Scientist: A protein surface that mixes charged side chains with cysteines, alanines and exposed backbone poses a chemical problem: a binder has to cover the nonpolar parts while finding partners for the polar groups it takes out of water. Here that surface belongs to a NifU-family FeS assembly protein of the SUF system, from Verrucomicrobiota.

The target sequence is: MSDPLHELYQDIILDHNKRPRHYGRLEGHSLHAEGYNPLCGDKIQVYVKLNQGTLEAVQFEAAACAICKASASMMTEALNGQGLESAEAIAQRVEALLTTDLEVDFEVEGSIAALAGVRKFPARIKCATLPWRTYQAALQGDSRVEAD

The starting design, an 83-residue minibinder, is: GNLEDYAALFLIMDPDDEGNIRREIRMLFEEVKDMSPEEFLDLMRFMADELLEMYENGRITYEEYIQYLEALRRLAELWFRSR

Predicted structure:
């Protein structure tokens, strides 16, 4: 439990809360959805701009717990610049990482692997998945999604 | 095990962000609300010791140390009032 790698993951999550990536409203012709977790009151806005099947911009705003905000920040980092097929594969892998007993492959997952420990805390899993489900809702033309 | 996990959850919050702190305290309370008083006091002592060690080792500033201690006090206040 006092694994130096464990400490590095905590610092990564804190960094994404203090310095969220791609933070802010994106106006104009953006795709957009709102995500809400009624248990803790997390609220997130996800903004997407597509250009010829590529995610030209993925941005977010949040009033949320640390896990949700860090997850959203990591999501924008992972998705910006991806094609839609690659982005879908990333989102499906992250959902599996957070919701199942899937072995964590840190070389594949990068900073998102820092969230895998959330599986120990079932109530926190929804905090971690909400940004990704909000992104998927935005792409599907749904204006909002709610954590179970 | 579990004590270190709860400390890890506590330490990922930004101590300068009240919105972060409020939600983390509420979520952590849901994790610990059914502990016995003995278990909860053991957790409080463990977390206070962990914070002091971090401050003494230079991993957090004095101001951050005080902010984390205030958040810990708020969790304890919530826990005892729920009794």
């Amino acid at each position: 439990m006092s694994d130096p790698l464990h400490e590095l993951y905590q610092d990564i999550i804190l960094d994404h809360n203090k310095r969220p990536r791609h933070y802010g409203r994106l106006e104009g012709h953006s795709l957009h959805a709102e995500g809400y977790n009624p248990l803790c009151g997390d609220k997130i806005q996800v903004y997407v701009k597509l250009n010829q099947g590529t995610l030209e911009a993925v941005q977010f705003e949040a009033a949320a717990c640390a896990i949700c905000k860090a997850s959203a920040s990591m999501m924008t980092e992972a998705l910006n610049g991806q094609g839609l097929e690659s982005a879908e594969a990333i989102a499906q892998r992250v959902e599996a990482l957070l919701t199942t007993d899937l072995e964590v492959d840190f070389e594949v997952e990068g900073s998102i692997a820092a969230l895998a420990g959330v599986r120990k805390f079932p109530a926190r899993i929804k905090c971690a998945t909400l940004p990704w489900r909000t992104y998927q809702a935005a792409l599907q033309g749904d204006s909002r999604v709610e954590a179970d | 095990g579990n004590l270190e996990d709860y400390a890890a959850l506590f330490l990922i919050m930004d101590p300068d962000d009240e919105g972060n702190i409020r939600r983390e305290i509420r979520m952590l309370f849901e994790e610990v609300k059914d502990m016995s008083p003995e278990e909860f006091l053991d957790l409080m002592r463990f977390m206070a010791d962990e914070l002091l060690e971090m401050y003494e080792n230079g991993r957090i500033t004095y101001e951050e140390y005080i902010q984390y201690l205030e958040a810990l006090r708020r969790l304890a206040e919530l826990w005892f009032r729920s009794r």

Colleague: Every structure and binding effect here is computed rather than measured. Each variant is compared with the parent sequence, meaning the best design up to that point.

Scientist: What does L9→A do in the binder's first helix?

Colleague: Computed binding goes down. Leucine rests against the target's F121 and R124, whereas alanine only grazes R124. Binder E31 picks up contacts with both residues, but these apparently cannot replace the lost nonpolar bulk.

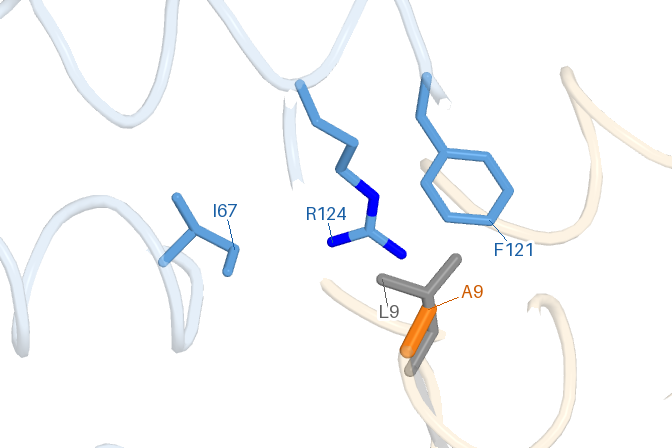
L9→A near target I67, F121 and R124, with the old side chain gray, the new one orange and target residues blue. In every panel, a dashed line is a polar contact in that particular model; the text goes by what most predictions agree on, which may be fewer bonds.

Scientist: And D14→E, in the loop after that helix?

Colleague: It scores far below the parent sequence. Aspartate lies against target K18, while glutamate merely brushes N17, K18 and K69. Binder D17 also loses its salt bridge to target K69, and binder N20 its contacts with target N17 and A66. The charge is unchanged, so the extra length probably unsettles the loop.

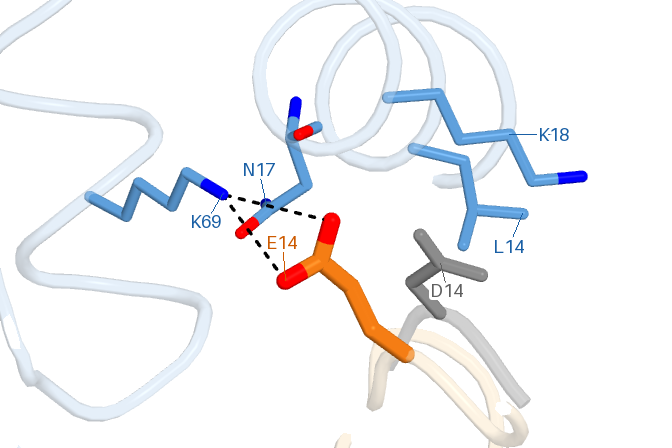
D14→E with target L14, N17, K18 and K69.

Scientist: How does M27→N fare in the second helix?

Colleague: The calculation disfavors it. Methionine touches target C40, A123 and R124, and asparagine keeps only R124. A short polar amide seems a poor substitute for a flexible nonpolar chain that spans this patch.

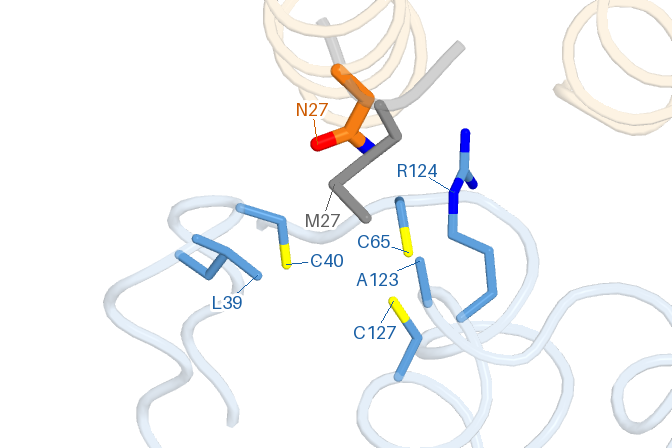
M27→N among target C40, C65, A123 and R124.

Scientist: What about R59→N, in a later loop?

Colleague: That is expected to hurt. Arginine forms a salt bridge with target E7, but asparagine, shorter and neutral, finds no lasting partner. Binder I12, D17 and N20 lose contacts too, so the cost may extend beyond that charge pair.

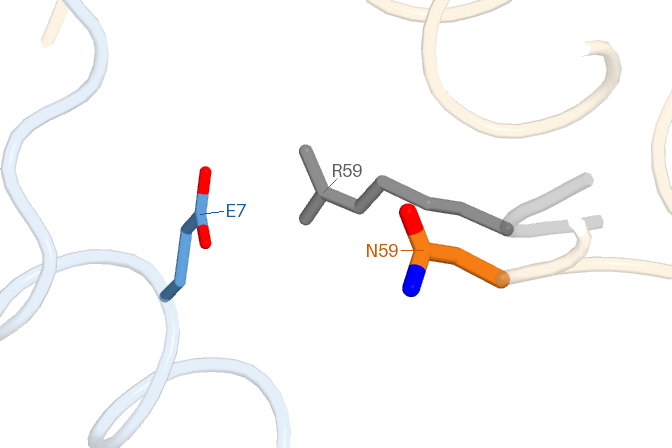
R59→N beside target E7.

Scientist: Back in the loop after the first helix, what comes of D17→Y?

Colleague: Computed binding drops. The salt bridge to target K69 disappears, and tyrosine settles against nothing on the target. Binder N20 also loses its hydrogen bond to target N17. An acid appears more useful beside this lysine than a neutral ring.

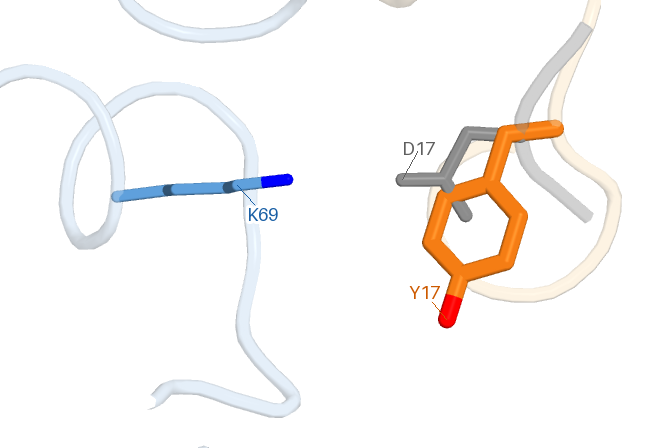
D17→Y beside target K69.

Scientist: What happens with E24→W in the second helix?

Colleague: It is strongly disfavored by the calculation. Glutamate sits against target A66, hydrogen-bonds to its backbone and pairs with target R124. With tryptophan, the binder cannot be placed reliably, so there are no new contacts to interpret. Lost charge and added bulk are both plausible causes.

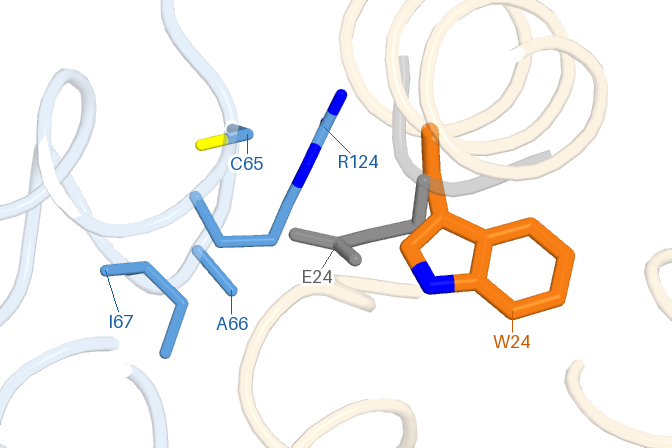
E24→W with target C65, A66, I67 and R124.

Scientist: And I12→T in the first helix?

Colleague: Computed binding goes up, and this variant becomes the parent sequence. Isoleucine touches target Q10, I13, A66 and I67, while the smaller, polar threonine retains only I13. Elsewhere, binder E31 gains a salt bridge to target R124, and binder E50 a hydrogen bond to target S2. The local contacts don't explain the gain, though less bulk may let the binder settle differently.

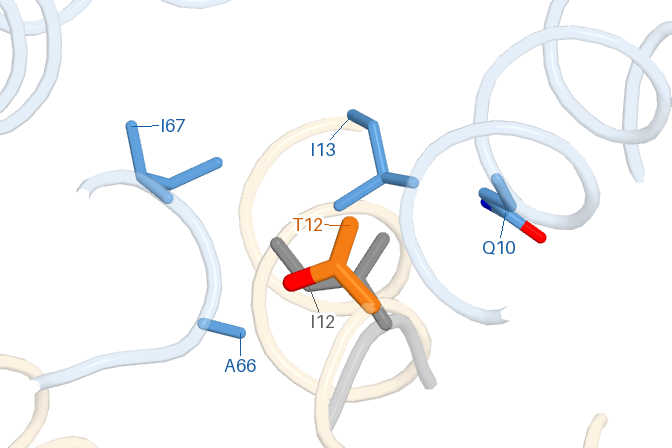
I12→T among target Q10, I13, A66 and I67.

Scientist: Suppose E4→K in the first helix comes with E24→V and E31→L in the second?

Colleague: That variant scores far below the parent sequence. Beforehand, binder E4 only skims target M1 and H6, while binder E24 and E31 both form salt bridges with target R124. Afterward, no trustworthy arrangement emerges. Removing both acids from that arginine is a likely cause, but the mutations' effects cannot be separated.

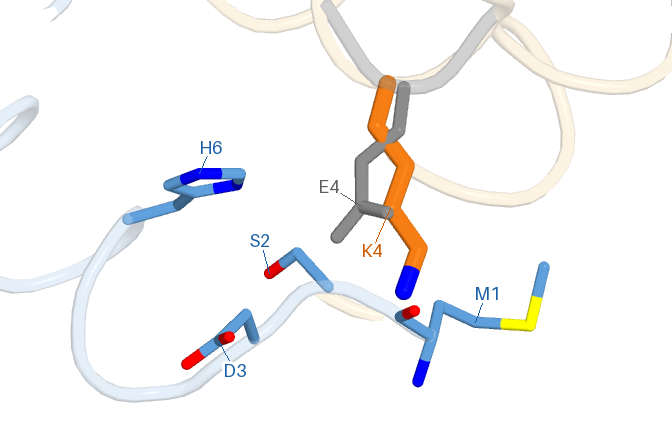
E4→K near target M1, S2, D3 and H6, with the variant laid onto the earlier design's pose.

Scientist: What does R26→E do in the second helix?

Colleague: It is expected to hurt. Arginine hydrogen-bonds to the backbone of target P38 and L39 and leans on C40, whereas glutamate hardly reaches C40. Binder M27 also loses touch with target L39 and A123. A carboxylate cannot donate hydrogen bonds to backbone carbonyls, which may explain the decline.

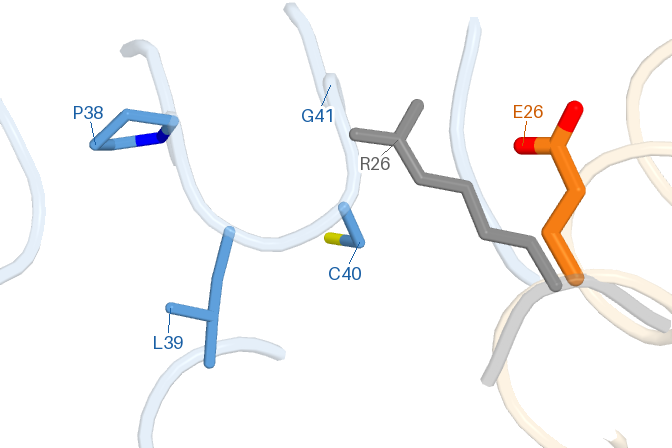
R26→E alongside target P38, L39, C40 and G41.

Scientist: How about L11→A, E24→D and E50→Y together, in the first, second and third helices?

Colleague: The calculation favors the combination, and all three are carried forward. Alanine keeps leucine's contact with target Q10. Aspartate preserves the salt bridge to target R124 and, compared with the parent sequence, adds contact with C65 and A66 and a hydrogen bond to the A66 backbone. Tyrosine trades glutamate's hydrogen bond to target S2 for one to Q10, which it also lies against. Binder R59 loses its salt bridge to target E7. The shorter acid may fit more snugly, but no single mutation can take the credit.

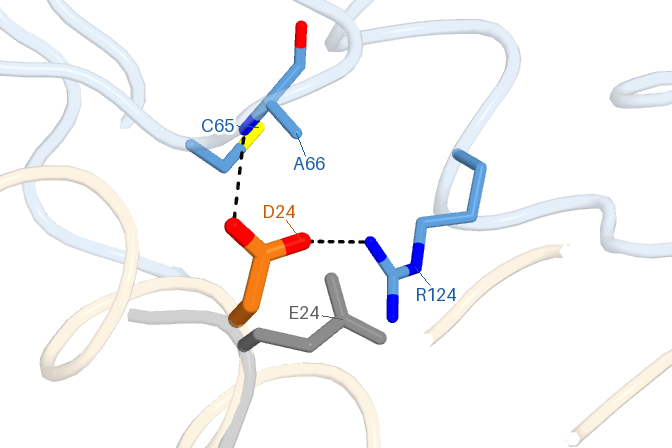
E24→D with target C65, A66 and R124.

Scientist: What follows from A8→H in the first helix?

Colleague: Computed binding is essentially unchanged, so alanine stays. Histidine keeps the hydrogen bond from the binder's backbone to target Q10, adds one to target S2 and touches H6. Binder R59 regains its salt bridge as well. The added contacts bring no clear predicted benefit, perhaps because taking polar groups out of water has a cost.

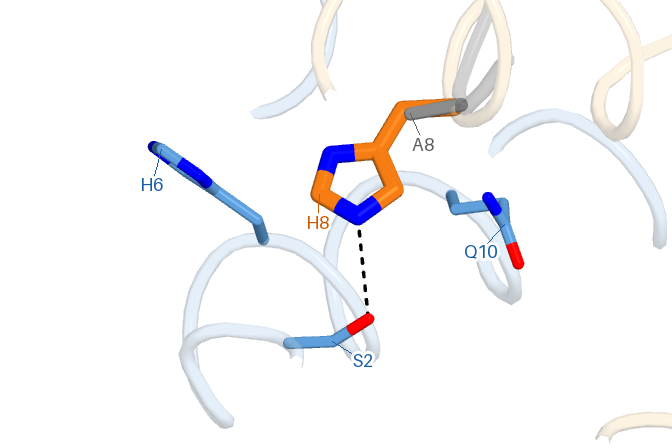
A8→H near target S2, H6 and Q10.

Scientist: And R23→Y in the second helix?

Colleague: Computed binding falls sharply. Arginine nestles among target C40, G41, A63, A64 and C65, hydrogen-bonding to the backbone of G41 and A63. Tyrosine holds no persistent contact, and binder D5, A11 and R26 lose interactions too. A rigid ring probably cannot reproduce arginine's reach and hydrogen bonding.

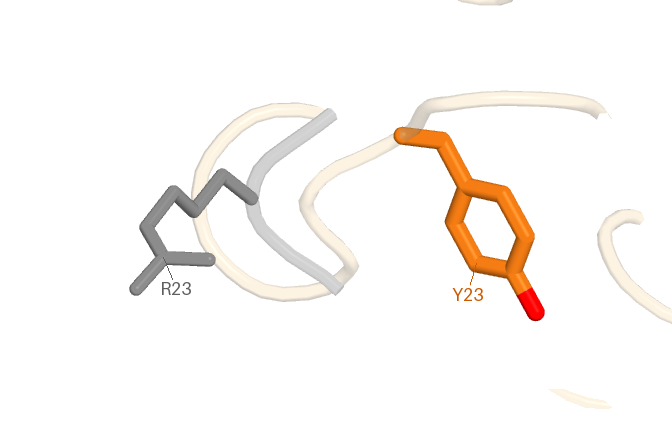
R23→Y, with the old binder laid onto the new pose and no target residue drawn.

Scientist: What about R23→F at the same position?

Colleague: This also scores far below the parent sequence. Phenylalanine touches target C40 and G41 but gives up the A63 to C65 stretch and the backbone hydrogen bonds. Binder A8 and N20 lose hydrogen bonds as well. Together, the two aromatic variants suggest that this spot needs flexible hydrogen-bond donors more than bulk.

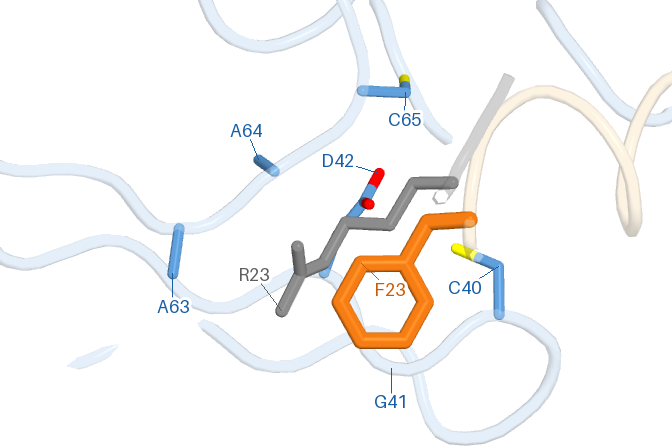
R23→F among target C40, G41, D42, A63, A64 and C65.

Scientist: How does N20→Q fare, earlier in that helix?

Colleague: It scores above the parent sequence and is kept. Glutamine preserves asparagine's hydrogen bonds to target N17 and the A64 backbone, stays against A66 and also reaches C65. Binder M27 gains target C65 while losing L39, and binder T12 loses contact with target Q10. The extra methylene seems to improve the fit without sacrificing the amide.

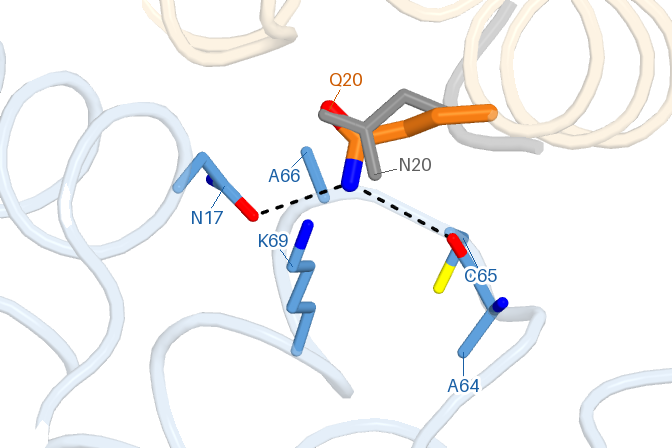
N20→Q with target N17, A64, C65, A66 and K69.

Scientist: What if L9→Q, Q20→E and E64→D are combined, in the first, second and fourth helices?

Colleague: They are expected to hurt a great deal. Glutamine at binder position 9 keeps target I67 and R124 but loses F121. Glutamate at position 20 gains a salt bridge to target K69 but forfeits the hydrogen bonds to N17 and A64. Aspartate at position 64 still pairs with target K18. Losing the leucine's nonpolar surface or the position 20 amide could matter, though neither is isolated here.

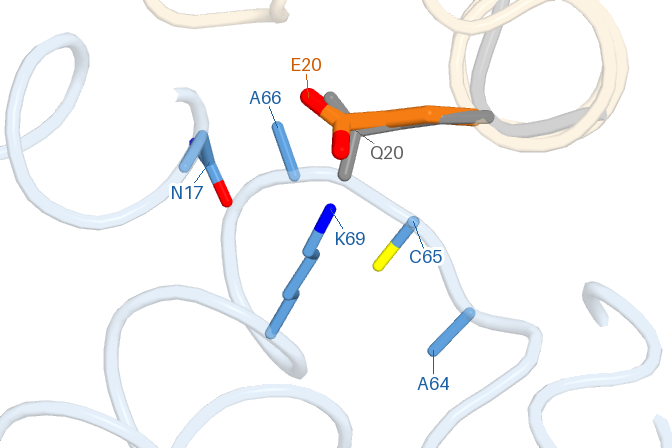
Q20→E with target N17, A64, C65, A66 and K69.

Scientist: And the loop mutation R59→K?

Colleague: It scores about level with the parent sequence, so arginine remains. Here arginine touches target E7, hydrogen-bonds to Q10 and forms a salt bridge with D11, while lysine has no stable partner. The contacts don't explain the tie. Since asparagine is disfavored in the starting design, positive charge may matter more than any particular pairing.

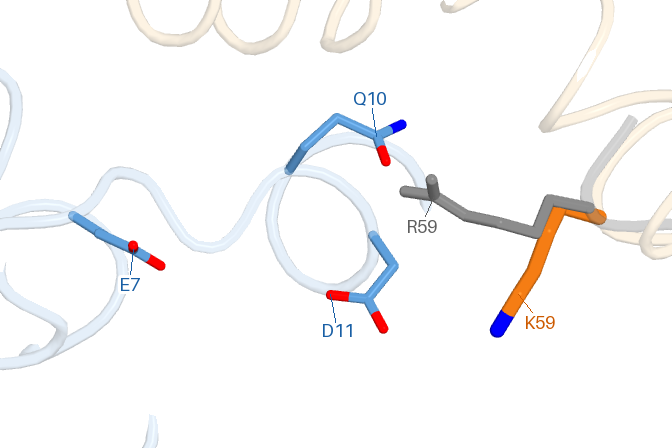
R59→K near target E7, Q10 and D11.

Scientist: Which design comes out best overall?

Colleague: The one carrying L11→A, I12→T, N20→Q, E24→D and E50→Y. Its computed binding is far above the starting design's, and its interface is predicted with confidence.

Its sequence is: GNLEDYAALFATMDPDDEGQIRRDIRMLFEEVKDMSPEEFLDLMRFMADYLLEMYENGRITYEEYIQYLEALRRLAELWFRSR

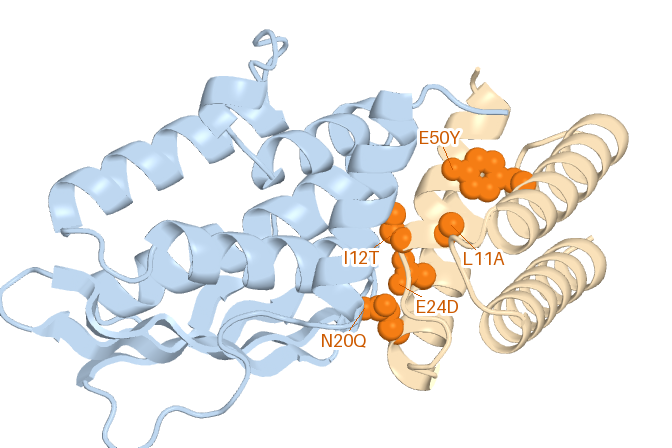
The whole final complex, with the target pale blue, the binder pale orange and side chains that differ from the start as orange spheres.

Scientist: So what does this target want from a binder?

Colleague: The predictions favor a second helix fitted closely against target A63 to A66 and R124. On the binder, that means glutamine at 20 and arginine at 23 to hydrogen-bond with target backbone, an acid at 24 facing R124 with support from binder E31, and methionine at 27 to cover the target's cysteines. Arginine is preferred to glutamate at 26.

Around that core, they favor leucine at binder position 9 against target F121, threonine over isoleucine at 12, aspartates at 14 and 17 beside target K18 and K69, and a positive residue at 59. They disfavor aromatic rings at binder positions 17, 23 and 24, alanine at 9, asparagine at 27 and even a modest lengthening at 14. Matching each side chain's reach and chemistry to its spot appears to count for more than simply adding contacts.